Engineer: Which surface of the target does the binder cover, and what are the starting sequences?

Analyst: It covers an arginine-rich helical face, with exposed hydrophobic side chains and an adjoining strand, on the crossover junction endodeoxyribonuclease RusA from Dichelobacter nodosus. The binder is a three-helix miniprotein of 81 residues. All structures and binding effects here are model predictions, not experimental findings.

Target: MSVHTFKALLPMPPSVNHYYRRRGSHVYLSDEARIFRRDVVLKTIGKIPNKKRWFDKEQRLAMTVTLYPTNRRSFDIDNRLKALLDVLQEIGVYHNDNQIDDLRVVRGAVVKRELGFCVVEVKPC

Starting binder: GAELLTREQLDDLIDLIWEVWASSYGLDQLPEEERARLREAFYRRAYRRLGGSEVTAQEAVLALAAVIEEVMDEYEAELAQ

The predicted pose of the binder on its target:
């Protein structure tokens, strides 16, 4: 039996509070969100051929996100998912985030880095 | 990484960056004529910058990010008039 898990170490996703910007009625992503997406593309380049998806559209998925902060101050672990789910769809991990039936977010250990990061795993369920 | 992109890989990467950019800037909310104009400007500048170049994936992504910023800065300046 082959295991078809997608796993990546990615930058810390932005909070949803800093994700969107507006110009009149036009809604677009903040600078922080666009930099995050660029960096995700760099970290995942070559993993998924263009116009293909890692998982087909009928595959039900389980996702685990482990967030590694830079300090011990408490932070909300649930408000960075939008940015992450969106970019994983855009780079071709899945066709639509509605394929995810089981989503787990875990607070990881504090890391001695300038910036936090996350580890994502996506697998069949 | 350190390997140079083939022409096919470069074409695919330009397409991916366009898709990510269009989503990130909400370009589907624009009139089709404006979206098409921005797409054309992006592809023209992307290939002018990279089409004859020997580049790694990292170099290409960073250059394409700069192209996007140039196109968007110009567009936003037009809106401010």
């Amino acid at each position: 039996m082959s295991v078809h898990t997608f796993k990546a170490l990615l930058p810390m996703p932005p909070s949803v509070n800093h994700y969107y910007r507006r110009r009149g009625s036009h809604v677009y992503l903040s600078d922080e969100a666009r930099i995050f997406r660029r960096d995700v593309v760099l970290k995942t380049i070559g993993k998924i051929p263009n116009k293909k998806r890692w998982f087909d559209k009928e595959q039900r998925l389980a996702m685990t996100v482990t967030l590694y902060p830079t300090n011990r101050r408490s932070f909300d672990i649930d408000n960075r998912l939008k940015a992450l789910l969106d970019v994983l769809q855009e780079i071709g991990v899945y066709h639509n985030d509605n394929q995810i039936d089981d989503l787990r977010v875990v607070r990881g250990a504090v890391v001695k880095r300038e910036l936090g990061f996350c580890v994502v795993e996506v697998k069949p369920c | 990484g350190a390997e140079l992109l083939t022409r096919e890989q470069l074409d695919d990467l330009i397409d991916l960056i366009w898709e990510v950019w269009a989503s990130s800037y909400g370009l589907d909310q624009l009139p089709e004529e404006e979206r098409a104009r921005l797409r054309e400007a992006f592809y023209r500048r992307a290939y002018r910058r990279l089409g004859g170049s020997e580049v790694t994936a990292q170099e290409a992504v960073l250059a394409l990010a700069a192209v996007i910023e140039e196109v968007m800065d110009e567009y936003e300046a037009e809106l401010a008039q």

Engineer: What does V20R+S24F+Q29T+A65S do to the starting design?

Analyst: It brings a large predicted loss. In the starting binder, Val20 rests against target Arg37, and Ser24 hydrogen-bonds to that arginine while pairing backbones with target Leu29. Gln29 bonds to the backbone of target Val27, and Ala65 grazes target Arg38. The variant cannot be placed reliably. Bulk at 20 and 24 may crowd the site, but no substitution is isolated.

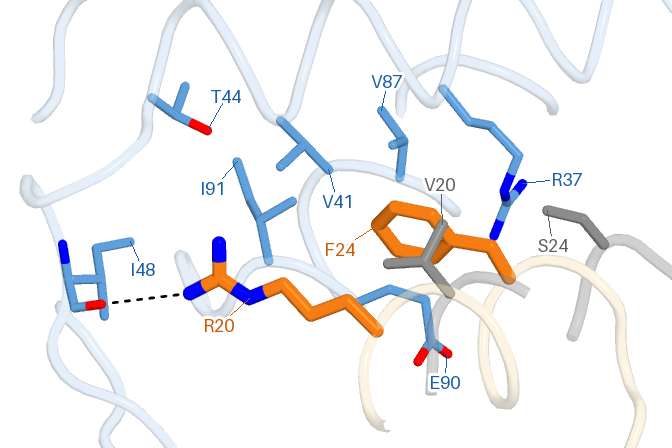
Binder substitutions S24F and V20R near target Arg37, Val41 and Glu90, with old side chains gray, new ones orange and target residues blue. Here and below, any dashes link polar atoms that lie close in one sampled model; the text counts only contacts that most of the models share.

Engineer: And L13F+S24D+E76Q+L79M?

Analyst: That is predicted to be strongly deleterious, with no dependable binding mode. Binder Leu13 originally touches target Ile45, while Glu76 forms a salt bridge with target Arg23 and Leu79 brushes it. Glutamine removes the charge that bridge needs, and aspartate puts a charge beside target Leu29. Either could contribute.

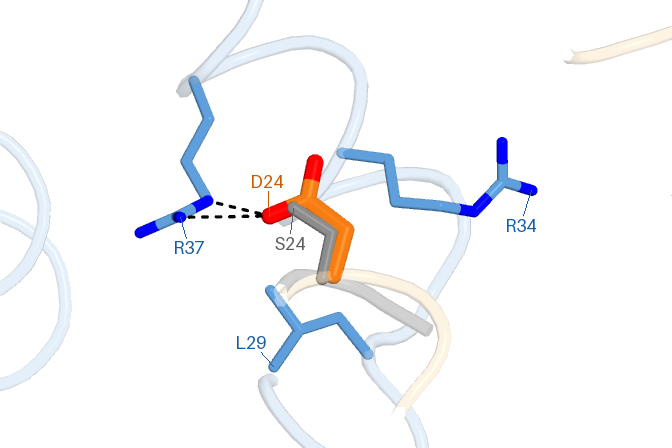
S24D beside target Leu29, Arg34 and Arg37.

Engineer: What about Y47R alone?

Analyst: It is predicted to be neutral. Position 47, in the binder's second helix, makes no lasting target contact as tyrosine or arginine, which probably explains the indifference. The starting design remains the current lead.

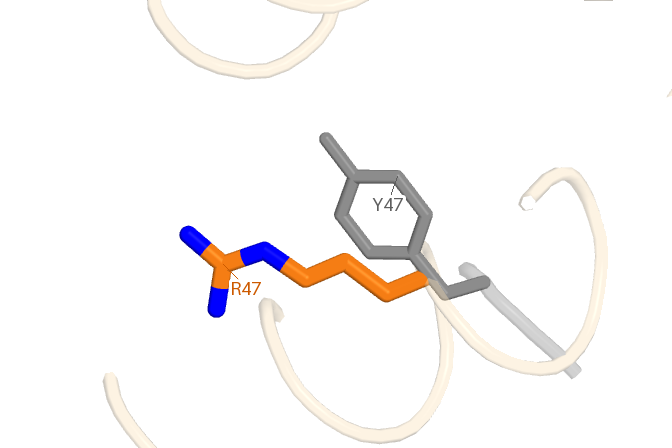
Y47R, with no target residue close enough to be drawn.

Engineer: How does L16Y+E19R+S53A+E54R fare?

Analyst: It underperforms in silico. In the binder's first helix, Leu16 lightly contacts target Val41, Asn50 and Glu90, and Glu19 skims Glu90. Loop positions 53 and 54 are off the interface. The variant's placement is uncertain, so its contacts cannot identify the cause.

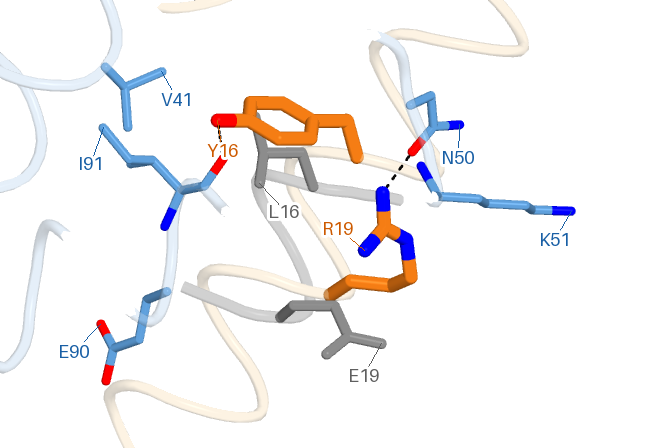
L16Y and E19R near target Val41, Asn50, Glu90 and Ile91.

Engineer: What happens with L16A+E19D+S24M+E76Q?

Analyst: It is expected to hurt badly, and no reliable complex emerges. The binder's side chain shrinks at 16, stays acidic near target Glu90 at 19, and loses the charge facing target Arg23 at 76. Methionine also lacks the hydroxyl that Ser24 offers target Arg37. These effects cannot be separated.

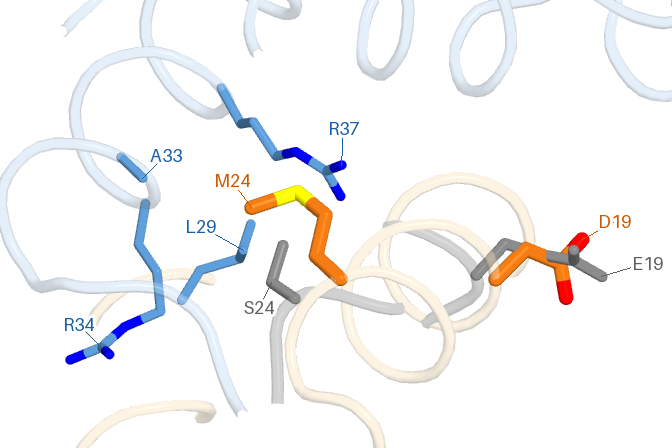
S24M and E19D, laid onto the earlier design's pose, with target Leu29, Ala33, Arg34 and Arg37.

Engineer: And S23P+E54G?

Analyst: This pair is a predicted loss. Binder Ser23 hydrogen-bonds to target Arg37 and Glu90, which proline's side chain cannot do, while Glu54 has no stable target partner. The variant lacks a trustworthy placement.

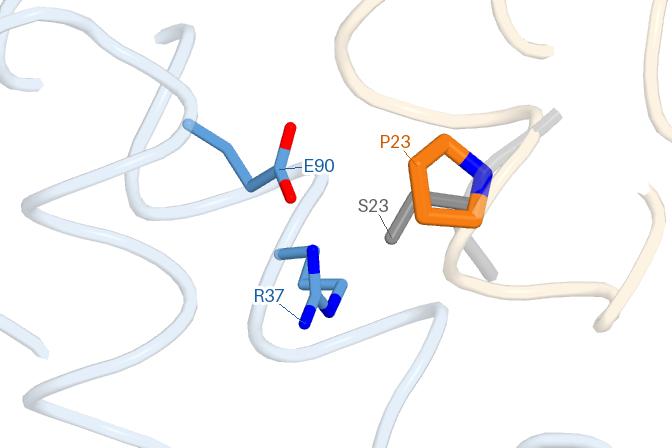
S23P beside target Arg37 and Glu90.

Engineer: What does S23P do by itself?

Analyst: It underperforms heavily in silico, again without a settled position on the target. The starting design may depend on those serine hydrogen bonds, or on the local helix shape, which proline can alter. The contacts do not explain why adding E54G softens the loss.

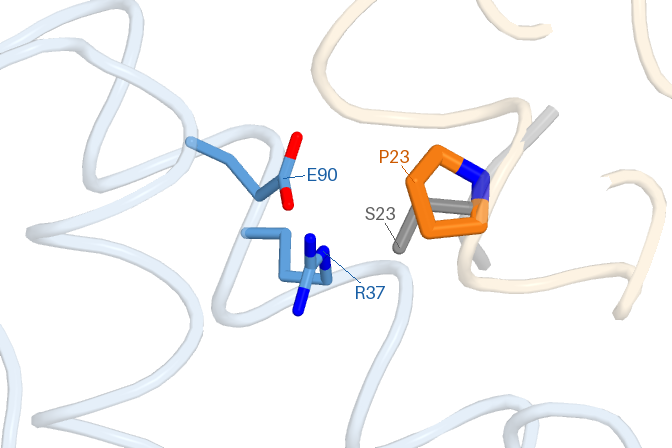
The single substitution S23P near target Arg37 and Glu90.

Engineer: How about G1N+Y25H+T56N+L79V?

Analyst: The prediction is a large loss, with docking left unresolved. Binder Tyr25 lies against target Arg34, hydrogen-bonds to it, and bonds through its backbone to target His26. Histidine is shorter and may serve that arginine less well. Gly1 and Thr56 make no steady contact and Leu79 is marginal, so Y25H is a suspect, though unproven.

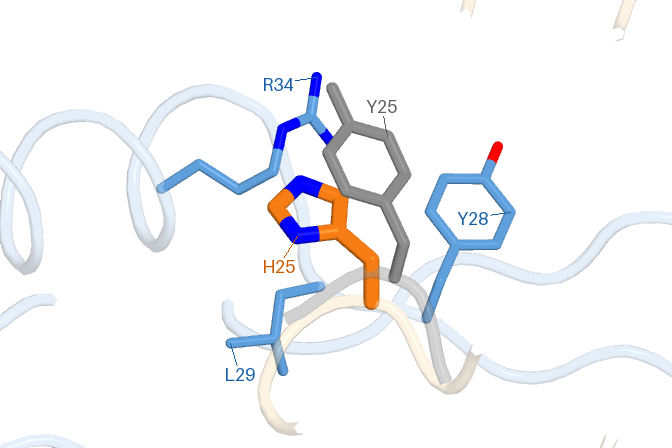
Y25H, laid onto the earlier design's pose, near target Tyr28, Leu29 and Arg34.

Engineer: What comes of S23P+A65D?

Analyst: It is predicted to be highly deleterious. Aspartate replaces the alanine near target Arg38 in the binder's third helix, but no credible complex shows what it does. Since S23P alone gives a similar loss, this says little about Asp65.

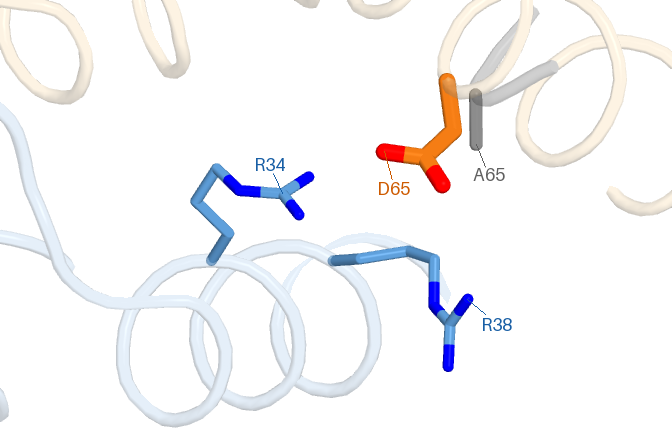
A65D near target Arg34 and Arg38.

Engineer: And E19R+A65D?

Analyst: It is predicted to be beneficial and becomes the current lead. Binder Asp65 now lies against target Arg38 and forms a salt bridge, where alanine hardly reached. Arg19 replaces an acid near target Glu90 and hydrogen-bonds to that residue's backbone, despite being close to the like-charged target Arg53. Binder Asp12 also gains a hydrogen bond to target Asn50, and Val61 meets Arg38. Better charge matching is a plausible reason, though neither substitution earns the credit alone.

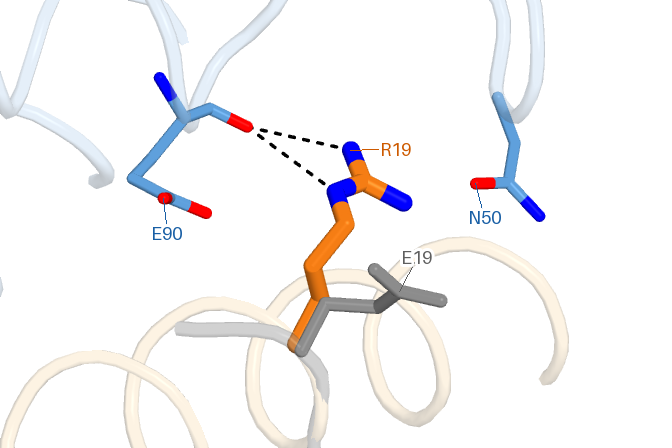
E19R near target Asn50 and Glu90.

Engineer: What does S24M do to this new lead?

Analyst: It is expected to hurt severely. Binder Ser24 nestles against target Leu29, pairs backbones with it and hydrogen-bonds to target Arg37. With methionine, the binder has no dependable placement. Because this substitution stands alone, it suggests that the spot suits a small side chain.

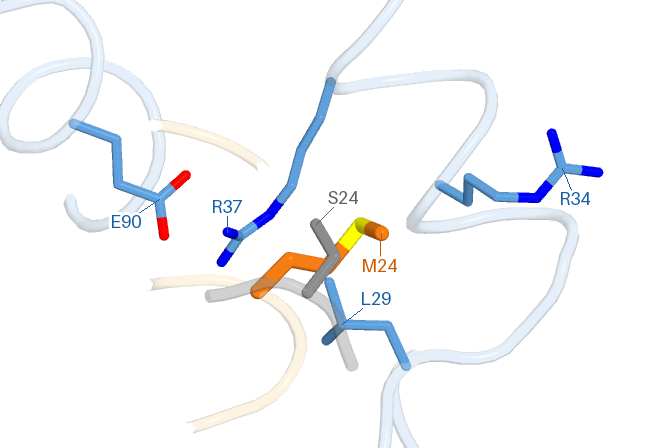
S24M among target Leu29, Arg34, Arg37 and Glu90.

Engineer: What about W21Q?

Analyst: It gives a large predicted gain and takes over as the current lead. Binder Trp21 has no consistent target contact, whereas glutamine lies along target Arg34 and hydrogen-bonds to its backbone. Neighboring Val20 gains a backbone hydrogen bond to target Arg37 and contact with Val41 and Glu90. Binder Ser23 gives up packing with Glu90, and Val61 with Arg38. The slimmer polar side chain may let the first helix seat better.

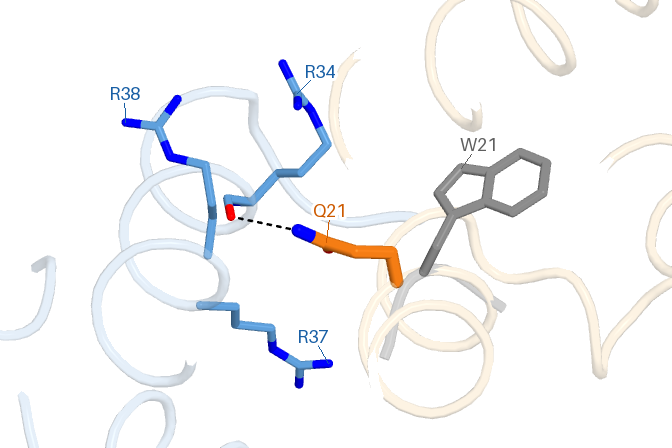
W21Q near target Arg34, Arg37 and Arg38.

Engineer: How does D12E+R19Y+Q21E+L62A compare?

Analyst: It underperforms by a wide margin in silico. Binder Glu12 still touches target Asn50 but loses the hydrogen bond. Tyr19 leans on target Glu90 without arginine's bond to the backbone, and Glu21 trades its bond to target Arg34's backbone for a salt bridge. Ala62 no longer reaches target Arg38 as leucine does. Other packing shifts both ways, and the new bridge apparently cannot offset the combined losses.

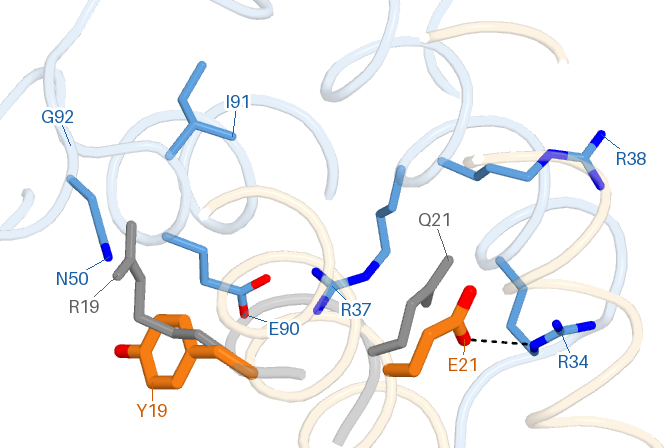
R19Y and Q21E with target Arg34, Arg37, Arg38, Asn50 and Glu90.

Engineer: And L5V+S23P+D28E+E40R?

Analyst: This variant is expected to help and becomes the current lead, although the contacts do not explain why. Binder positions 5, 28 and 40 stay off the interface. Pro23 only brushes target Leu29, Arg37 and Glu90, giving up serine's hydrogen bonds. Binder Ser24 gains contact with target Arg34, but Gln21 loses its packing there, Ile17 leaves target Val41, and Asp65 loses its salt bridge. Proline's effect evidently depends on the surrounding sequence; perhaps Arg19, Gln21 and Asp65 make the serine dispensable.

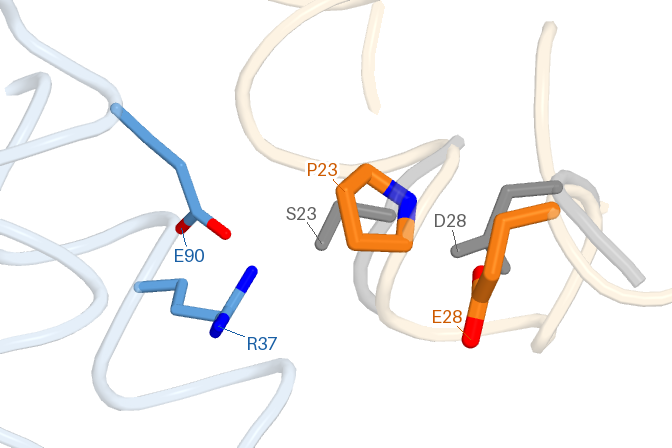
S23P and D28E, with target Arg37 and Glu90.

Engineer: What does S24E do?

Analyst: It is predicted to be strongly deleterious. Binder Glu24 keeps the backbone pairing with target Leu29 and forms a salt bridge with target Arg37, but it leaves Arg34 and comes close to the negatively charged target Asp86. Binder Tyr25 also loses its packing with Arg34, and Gln29 with target Val27. Repulsion may contribute, while a need for compactness would fit every replacement tried at 24.

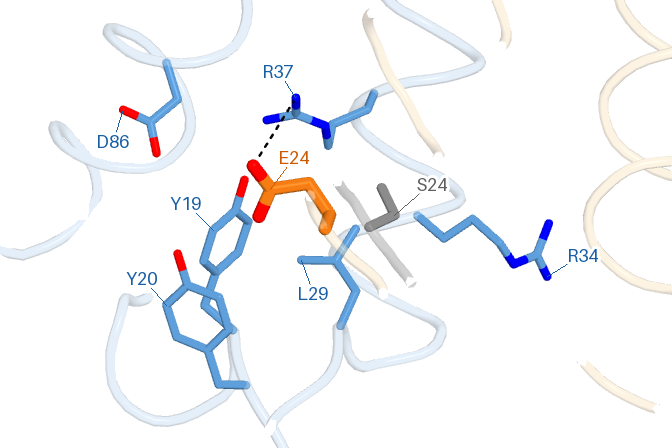
S24E among target Leu29, Arg34, Arg37 and Asp86.

Engineer: How about T56N+Q58E+V67I+E76D?

Analyst: It is predicted to be neutral, so the current lead stays. Binder Glu58 rests on target Leu42 as glutamine does, and Asp76 preserves the salt bridge with target Arg23. Positions 56 and 67 remain without steady contact. These conservative substitutions seem to preserve what matters.

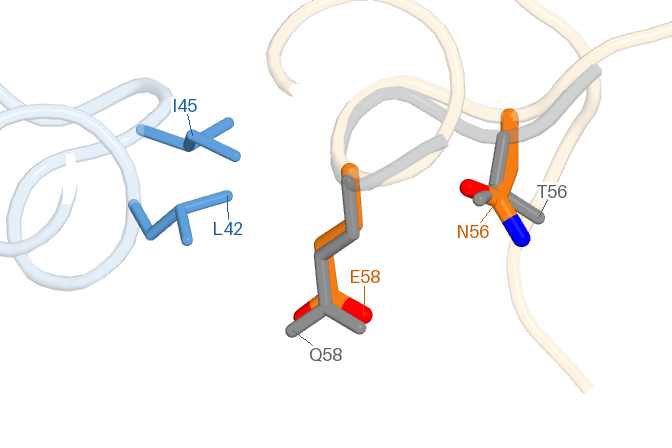
Q58E and T56N near target Leu42 and Ile45.

Engineer: And R19Y+P23Q+Q29M+Q58F?

Analyst: The result is a large predicted loss. Binder Tyr19 and Gln23 both press against target Glu90, but arginine's bond to its backbone is gone. Met29 keeps glutamine's contact with target His26 and Val27 without the hydrogen bond to the Val27 backbone. Phe58 still meets target Leu42. Packing may be a poor replacement for those bonds, though the blame cannot be divided.

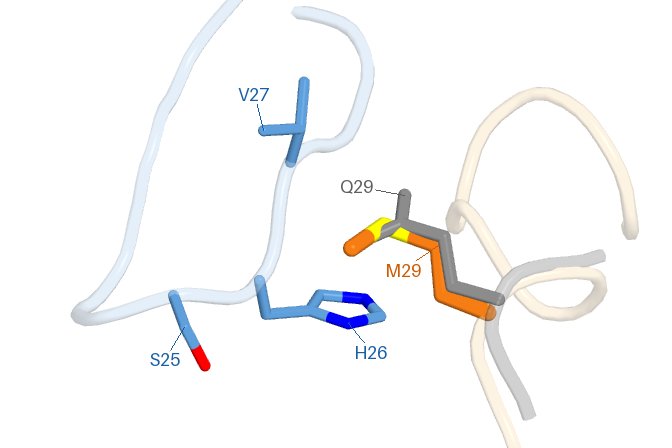
Q29M beside target Ser25, His26 and Val27.

Engineer: Which design is best overall?

Analyst: The one carrying L5V+E19R+W21Q+S23P+D28E+E40R+A65D. It far outperforms the starting design in silico, and its interface is predicted with confidence.

Final binder: GAELVTREQLDDLIDLIWRVQAPSYGLEQLPEEERARLRRAFYRRAYRRLGGSEVTAQEAVLALDAVIEEVMDEYEAELAQ

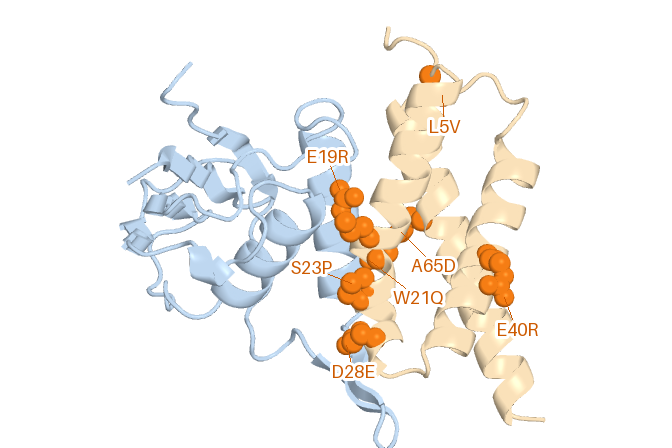
The whole final complex, with the target pale blue, the binder pale orange and side chains that differ from the start as orange spheres.

Engineer: What does this target want from a binder?

Analyst: The predictions favor polar side chains that reach the target's backbone: binder Gln21 to Arg34, Arg19 to Glu90 and Gln29 to Val27. Of these, only Gln21 is supported by a single substitution. They also favor a small serine at binder position 24, paired with target Leu29, and keeping Tyr25 against target Arg34 and Asp12 bonded to target Asn50.

Compact hydrophobic residues carry much of the remaining modelled interface. Binder Val20, Ala57 and Val61 cover the target patch of Val41, Leu42 and Ile45, while Leu62 and Asp65 meet target Arg38. Either acid at binder position 76 appears to suit target Arg23, and either glutamine or glutamate at 58 suits target Leu42.

The predictions argue against longer side chains at 24, tryptophan at 21, and trading hydrogen bonds to the backbone for packing or a salt bridge. Proline at 23 is disfavored in the starting sequence and is accepted only alongside the other substitutions in the final design.